The target is an ABC transporter ATP-binding protein.

Target sequence: MTNPPDRPAPAALCVRGLGIRYPRPGRPELRIVDDLDFEVVGGRMHCLAGRSGSGKTSILKAAAGLVRPNAGVVAWSGTAVTQLGDDAVTALRRRHVGYLDQGGVLLSGLTALENVLLPAVPDGETRARGRAARDLLRRLGVGERMRSRPEELSGGERQRVALARALLFDPPLLVVDEPTASLDRENADTVIALLRGLADAGTAVLVSAHDPNLIDAADSRTVMA

Starting nanobody, numbered sequentially along the chain: QVQLQESGGGLVQPGGSLRLSCAASGDIDGIMSTGWYRQAPGHQRELVAVKHQSGYSNYTESVKGRFTISRDNARKMVYLQMNSLKPEDTAVYYCNAREFENSSGRIYVVLYWGQGTQVTVSS

Structure prediction before any mutation:
Amino acid sequence: MTNPPDRPAPAALCVRGLGIRYPRPGRPELRIVDDLDFEVVGGRMHCLAGRSGSGKTSILKAAAGLVRPNAGVVAWSGTAVTQLGDDAVTALRRRHVGYLDQGGVLLSGLTALENVLLPAVPDGETRARGRAARDLLRRLGVGERMRSRPEELSGGERQRVALARALLFDPPLLVVDEPTASLDRENADTVIALLRGLADAGTAVLVSAHDPNLIDAADSRTVMA
Amino acid sequence: QVQLQESGGGLVQPGGSLRLSCAASGDIDGIMSTGWYRQAPGHQRELVAVKHQSGYSNYTESVKGRFTISRDNARKMVYLQMNSLKPEDTAVYYCNAREFENSSGRIYVVLYWGQGTQVTVSS
């Protein structure tokens, strides 16, 4: 009998033993999480459920390689990014992770199209990706706004531009912070359906939410205290 | 406007191998990801593997380590190498492509499908 050739393919995101703590001057440290484990595989949506201030954003940023946790391992498709230097993490994140922060933050000095193309700049791919970026903006309903600056966009339009940026390279992992906050029910349900469709189409989706409809749309959840 | 055509299915014994191919034509420049799904009789269609434009791949748990998805952009081909096949892998395998659709300000993910190719793993 030979060793099995069928080792599990690594999850798009694997989080093991995650610890996040923040020092506070003159006060006990703020403990966000200790020893947290979860994973997100392609085709699935995992939700960090909880109220504002429960630490969801901190966990999302650690999972996306934007901040370094105090303990534990974050791995992207088998690569332990918590063991890499910052430049290596940044290079891998460009193609592995799409990050959509709460509110769809864009660089104010750039147009919508330029914001979408930001992930392509370090590798000199802005010309090669121009048509893909324009197509994404059109398909996300903001094609007429591609030359607009962020201050000229509505909150919903900024969010769609930020989503296009997150999707430019079609990453295997999408990390999304409170995507339905401050949206009316109709717009929130549209975003929920979009995220569900991306997961159904094979993307691994990690989302934070307080919205019960988004929590219920996820395949699995971590409930924050 | 994307046309997908699968090939390479067939009958194989347990432990055997098959390689599925998917030829894509039409307006494929906007396609973000391509993948393989399967549907056994009486079951829902399920994700098997997806190859992202980023170069990364995602797999469903039941096929991890046994199946490998690959893409040849120059030939507009997507492949699924299936090793160590088991009877529970018996299904129609579909190639797909993903696109966004905007209808009245609502954005949907739409999947285009090929016609499917039968894979049968008999004991």
């Amino acid at each position: 009998m030979t060793n099995p050739p069928d080792r599990p393919a690594p999850a798009a995101l694997c989080v093991r033993g995650l610890g996040i703590r923040y020092p506070r001057p003159g006060r006990p440290e703020l403990r966000i999480v200790d020893d947290l484990d979860f994973e997100v595989v392609g085709g699935r949506m995992h939700c960090l459920a909880g109220r504002s201030g429960s630490g969801k954003t901190s966990i999302l940023k650690a999972a996306a390689g934007l901040v370094r946790p105090n303990a534990g391992v974050v791995a992207w498709s088998g690569t332990a990014v918590t063991q890499l230097g910052d430049d290596a993490v940044t290079a891998l994140r460009r193609r592995h992770v799409g990050y959509l922060d709460q509110g769809g933050v864009l660089l104010s000095g750039l147009t919508a199209l330029e914001n979408v193309l930001l992930p392509a700049v370090p590798d000199g791919e802005t010309r090669a990706r121009g048509r893909a970026a324009r197509d994404l903006l059109r398909r996300l309903g903001v094609g007429e706004r591609m030359r607009s600056r962020p201050e000229e966009l509505s909150g919903g339009e900024r969010q769609r531009v930020a989503l296009a940026r997150a999707l430019l390279f079609d990453p295997p992992l999408l990390v999304v912070d409170e995507p339905t906050a401050s949206l009316d029910r109709e717009n929130a349900d549209t975003v929920i359906a979009l995220l569900r469709g991306l997961a159904d189409a094979g993307t691994a989706v990690l989302v934070s939410a307080h919205d019960p409809n988004l929590i219920d749309a996820a395949d699995s959840r971590t409930v924050m205290a | 406007q994307v046309q997908l055509q699968e090939s390479g299915g067939g009958l194989v014994q347990p432990g055997g191998s098959l390689r599925l191919s998917c030829a894509a034509s039409g307006d494929i420049d906007g396609i973000m990801s391509t993948g393989w799904y399967r549907q056994a009789p009486g079951h829902q269609r399920e994700l098997v593997a997806v190859k992202h434009q980023s170069g990364y791949s995602n797999y469903t748990e039941s096929v991890k380590g046994r199946f490998t998805i690959s893409r040849d952009n120059a030939r507009k081909m997507v492949y699924l190498q299936m090793n160590s096949l088991k009877p529970e892998d018996t299904a129609v395998y579909y190639c797909n492509a993903r696109e966004f659709e905007n209808s009245s300000g609502r954005i949907y993910v739409v999947l285009y499908w090929g016609q499917g190719t039968q894979v049968t793993v008999s004991s």

All structures and binding effects here are predictions from modelled interfaces, not measurements.

The first variant, I107->P in CDR3, is more likely to bind than the starting design, by the model. Isoleucine rests on target L140 and L194; proline keeps both and adds R160 and T190, although binder M32 loses target L167. The compact ring may suit this largely helical surface while stiffening the loop. P107 is carried forward.

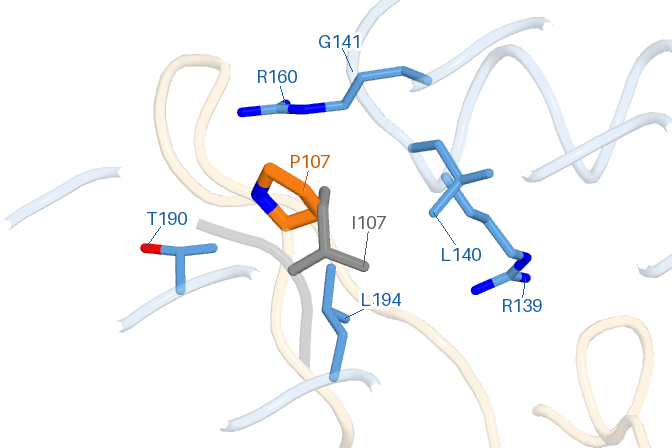
I107->P near target L140, R160, T190 and L194, with the old side chain gray, the new one orange and target residues blue. The close-ups each come from a single predicted structure, whose polar contacts are dashed; only those that persist from model to model count as bonds in the text.

F100->W makes predicted binding far less likely. The CDR3 phenylalanine sits among target L136, R139, L140, L167, L194 and L198, and its backbone hydrogen-bonds to R139. With tryptophan the model cannot place the binder reliably, perhaps because the larger ring overfills this leucine-rich site.

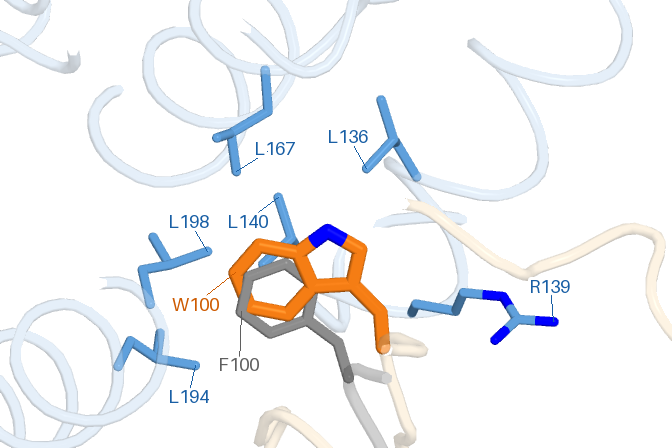
F100->W among target L136, R139, L140, L167, L194 and L198.

With R98->N + V109->E, the model finds binding much less likely and settles on no dependable arrangement. Binder R98 makes a salt bridge to target D170, while V109 lies against target L194 and G197. Losing the charge pair and putting a carboxylate on a nonpolar patch could each be costly, but these CDR3 changes cannot be separated here.

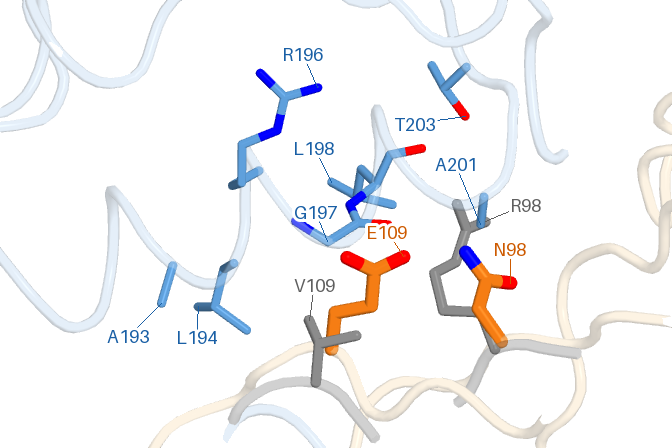
R98->N + V109->E, overlaid on the earlier pose, near target L194, G197, L198, A201 and T203.

H52->I, in CDR2, is far less likely to bind by the model. Histidine fits against target D170, P172 and T203, whereas isoleucine yields no convincing complex. A branched side chain may be a poor substitute for a flat ring against these loops.

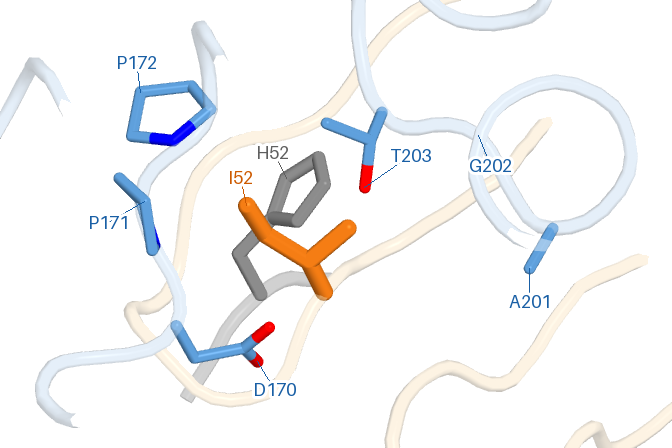
H52->I beside target D170, P171, P172 and T203.

S54->K sharply lowers the predicted chance of binding. This CDR2 serine touches target R95, pairs backbone to backbone with F169 and hydrogen-bonds to the backbone of D170. The lysine variant has no reliable placement; a long, positive side chain plausibly crowds this close approach and repels target R95.

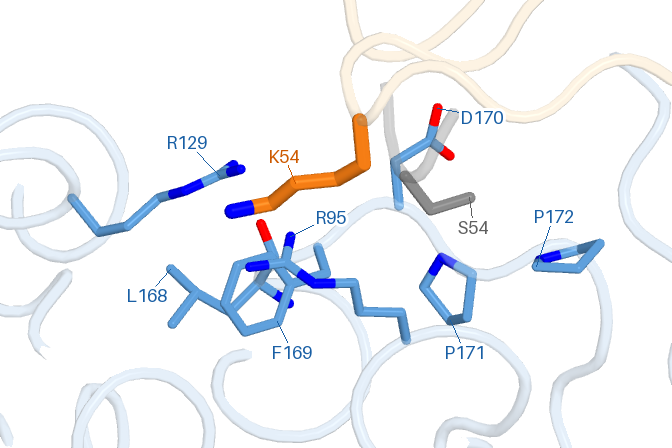
S54->K, overlaid on the earlier pose, near target R95, F169 and D170.

The model rates Y56->F + F100->L more likely to bind than the best design so far. In CDR2, F56 keeps tyrosine's contacts with target R95, H96 and P172 and adds L92, which may favor a ring without the hydroxyl. Binder L100 reaches fewer leucines than phenylalanine but retains target R139, L140 and the backbone hydrogen bond, and binder N102 gains a bond to the R139 backbone. Neither change can be credited alone, and both are kept.

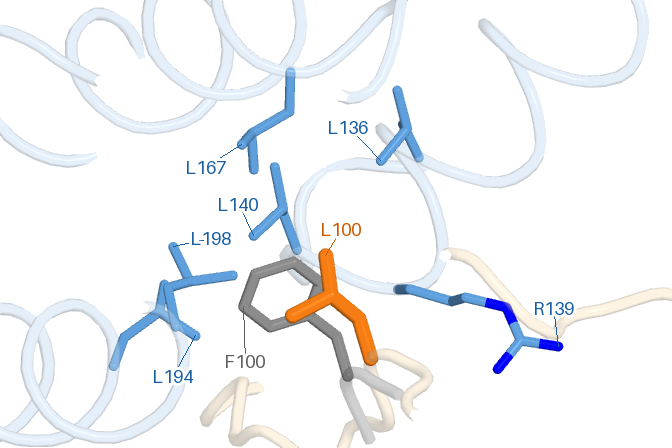
F100->L among target L136, R139, L140, L167, L194 and L198.

F56->L + R106->S comes out less likely to bind in the model. Leucine holds target H96 and P172 but loses L92 and R95. In CDR3, serine gives up arginine's salt bridge to target E186 and hydrogen bond to T190. Either loss might outweigh the new contacts from binder H52 and S54 to target D170 and F169.

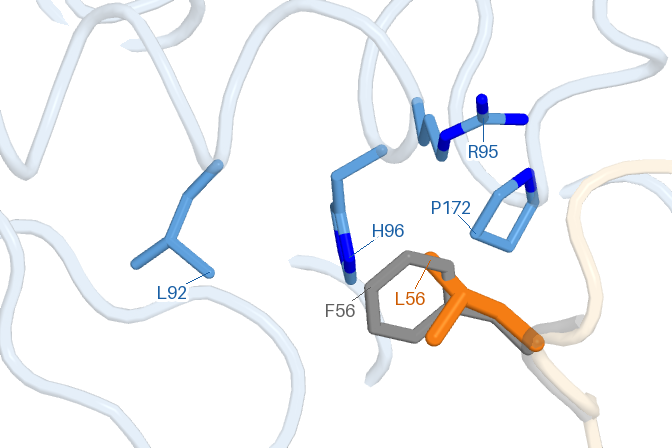
F56->L beside target L92, R95, H96 and P172.

L100->A leaves the design far less likely to bind, by the model. Leucine leans on target R139 and L140, and with alanine no trustworthy complex forms. Together with the tryptophan result, this suggests a size window, with a methyl group too small to cover the hydrophobic site.

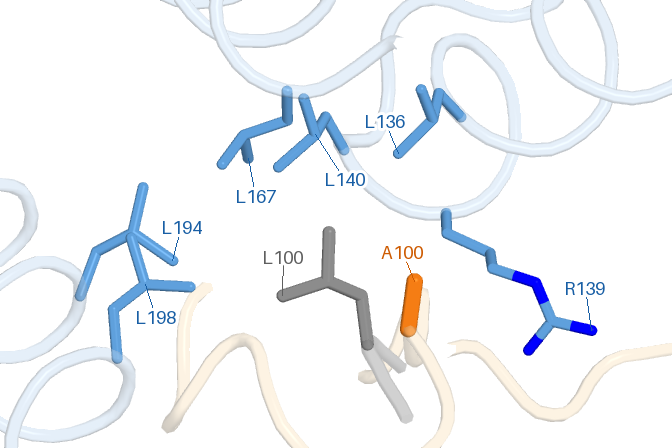
L100->A among target L136, R139, L140, L167, L194 and L198.

For H52->F + N58->G, binding is predicted to be less likely. Phenylalanine loses histidine's hydrogen bond to target D170 but keeps its packing and adds G202. Binder N58 touches target G42 and hydrogen-bonds to the backbones of P172 and G202, whereas glycine makes no lasting contact. Both CDR2 changes remove hydrogen bonds, so this variant alone cannot assign the cost.

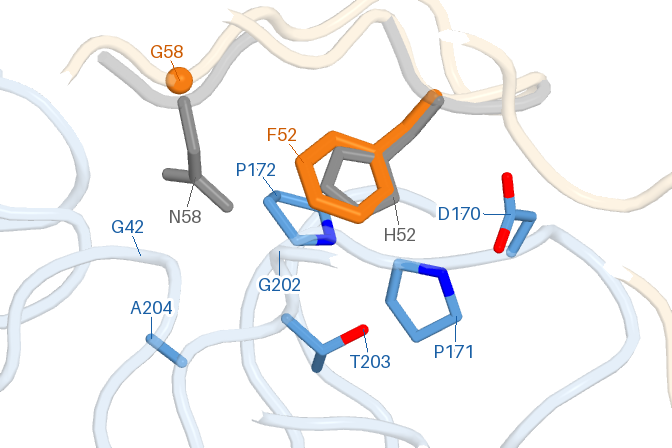
H52->F + N58->G near target G42, D170, P172, G202 and T203.

H52->F on its own is more likely to bind, according to the model. The ring spreads over target D170, P171, P172, G202 and T203, and binder M32 gains contact with D170. Broader packing apparently repays the lost hydrogen bond, which points to the removal of N58 as the previous variant's problem. F52 is carried forward.

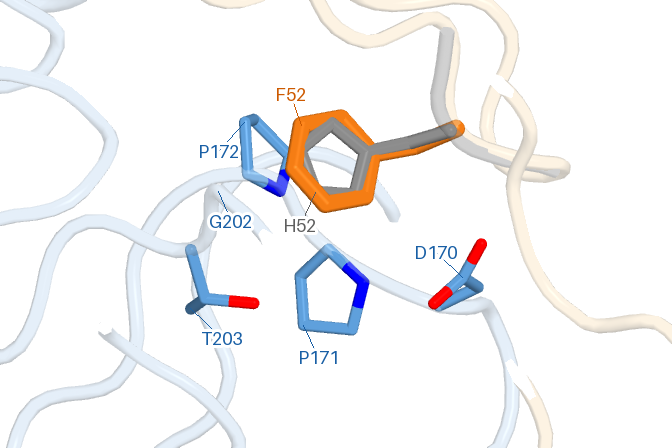
H52->F against target D170, P171, P172, G202 and T203.

Y59->F leaves the modelled likelihood of binding about unchanged. The CDR2 tyrosine rests on target A9, which phenylalanine only grazes, suggesting that this contact matters little. Y59 stays.

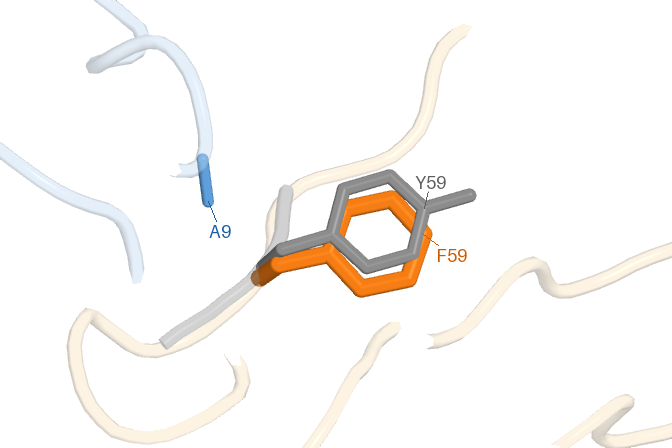
Y59->F beside target A9.

M32->T + E101->S + N102->A is about as likely to bind as the best design so far, by the model. In CDR1, threonine keeps only a trace of methionine's contact with target D170. In CDR3, serine loses a salt bridge to target R139, and alanine still touches R139 but no longer bonds to its backbone. These polar links seem dispensable, perhaps because water can replace them. The changes are not adopted.

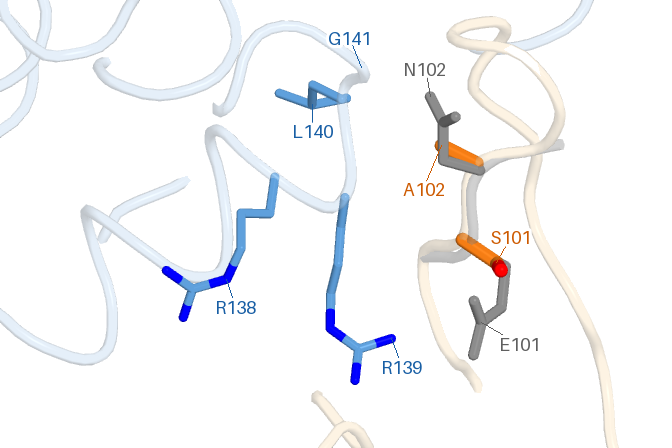
E101->S + N102->A near target R138, R139, L140 and G141.

M32->T + S104->G + L111->M raises the predicted likelihood of binding. Binder T32 again just brushes target D170, and CDR3 position 104 has no persistent contact before or after. Binder M111 extends leucine's contact with target A201 to D200. That longer reach could help, as could glycine's backbone freedom, but no change is isolated. All three are kept.

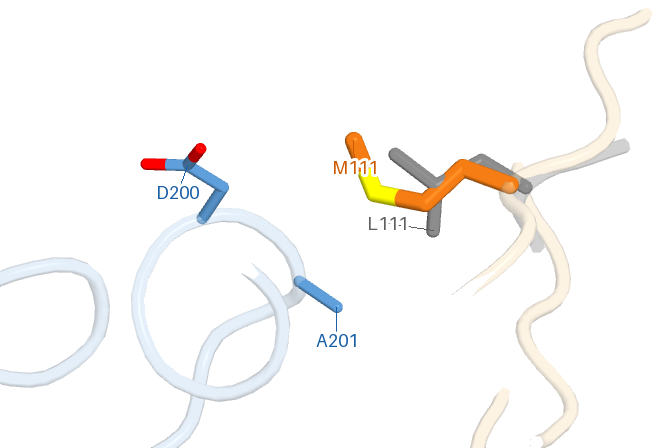
L111->M beside target D200 and A201.

With L100->F + E101->A + Y108->E, the model sees little difference in the chance of binding. Phenylalanine regains target L136, L167, L194 and L198, while binder positions 101 and 108 only skim target R139 and L194, before and after. Binder N102 shifts its hydrogen bond from the backbone of target R139 to that of R138, and binder G105 loses its bond to target R160. Gains and losses may cancel, and the variant is set aside.

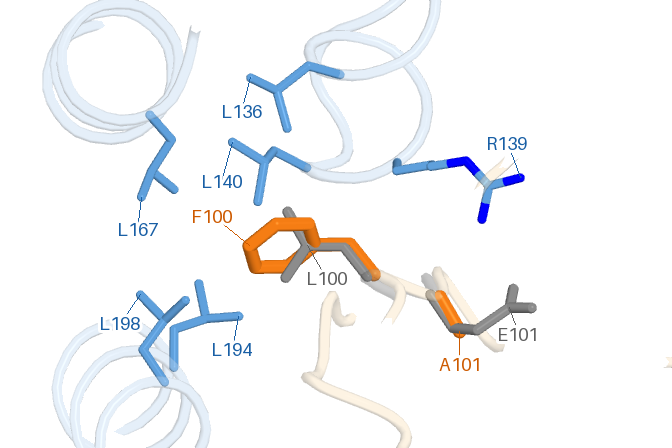
L100->F + E101->A near target L136, R139, L140, L167, L194 and L198.

Binding becomes far less likely in the model with F52->S + S54->A + G105->N, and the binder's placement is uncertain. The changes remove the ring lying on target residues 170 to 172 and a hydroxyl beside the D170 backbone, and add a side chain where the binder's backbone bonds to target R160. Any of these could contribute.

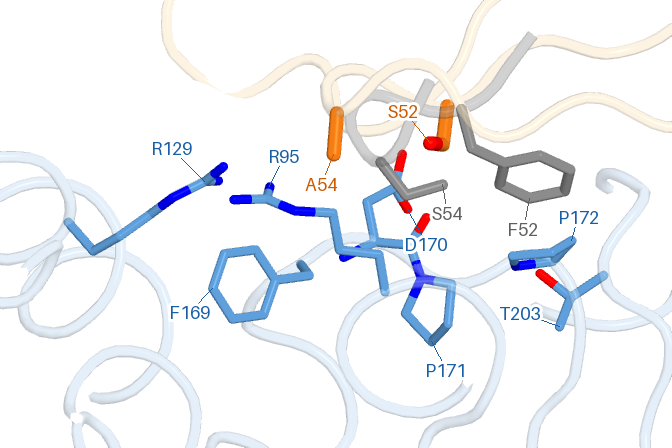
F52->S + S54->A, overlaid on the earlier pose, near target R95, F169, D170 and P172.

F52->S alone is also predicted to be far less likely to bind, again without a credible complex. Serine presumably cannot span target D170, P171, P172, G202 and T203 as the ring does. This change suffices to explain the previous result, leaving the effects of its two companions unknown.

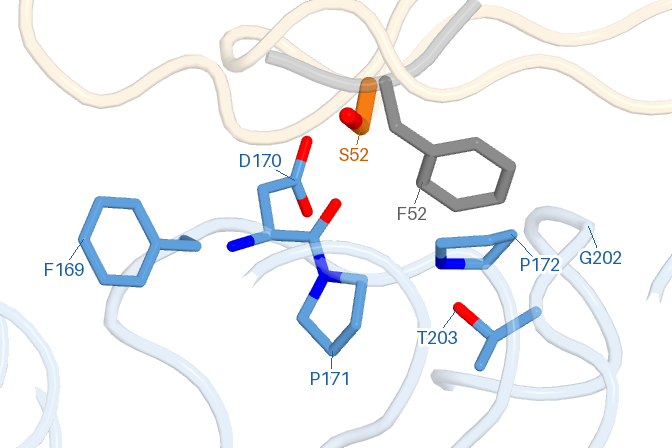
F52->S, overlaid on the earlier pose, beside target D170, P171, P172, G202 and T203.

F52->Y + R98->N + L100->S greatly reduces the modelled chance of binding and gives no well-defined interface. Tyrosine keeps the ring but must fit an extra hydroxyl. Asparagine replaces an arginine that bridges to target D170 and hydrogen-bonds to T203 and the L198 backbone, and serine removes hydrophobic bulk beside target L140. The alanine result makes position 100 a suspect, though the blame cannot be divided.

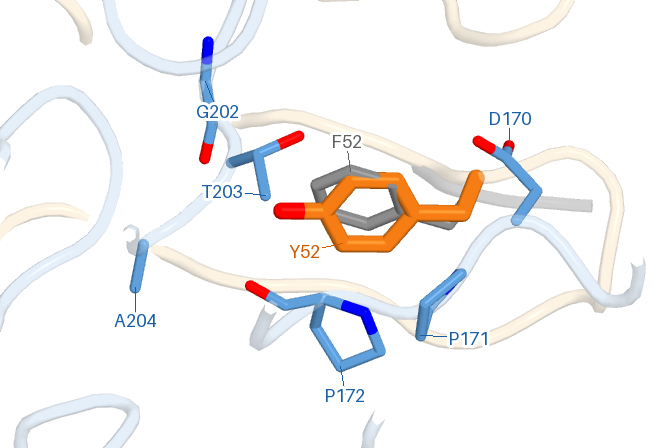
F52->Y, overlaid on the earlier pose, beside target D170, P171, P172, G202 and T203.

The best design overall carries M32->T + H52->F + Y56->F + F100->L + S104->G + I107->P + L111->M. By the model it is far more likely to bind than the starting nanobody, and its interface is predicted with confidence.

Final sequence: QVQLQESGGGLVQPGGSLRLSCAASGDIDGITSTGWYRQAPGHQRELVAVKFQSGFSNYTESVKGRFTISRDNARKMVYLQMNSLKPEDTAVYYCNARELENSGGRPYVVMYWGQGTQVTVSS

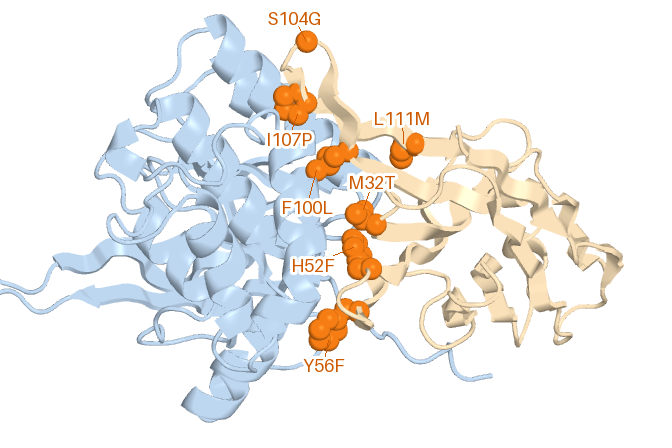
The whole final complex, with the target pale blue, the binder pale orange and side chains that differ from the start as orange spheres.

The predictions favor a binder whose CDR2 fits closely against the target loops around D170 and G202. That means a flat ring at binder position 52, preferably phenylalanine, a small hydrogen-bonding serine at 54, and asparagine at 58 to engage the target backbone. An aromatic ring at 56 also seems to suit target L92 and R95, though it is never changed alone.

In CDR3 they favor leucine or phenylalanine at 100 and proline at 107, both against the hydrophobic surface around target L140. With less certainty, they support R98 paired with target D170 and nonpolar side chains at binder positions 109 and 111. Binder positions 59, 101 and 102 appear more forgiving. The predictions argue against isoleucine or serine at 52, lysine at 54, glycine at 58, and anything as small as alanine or as large as tryptophan at 100.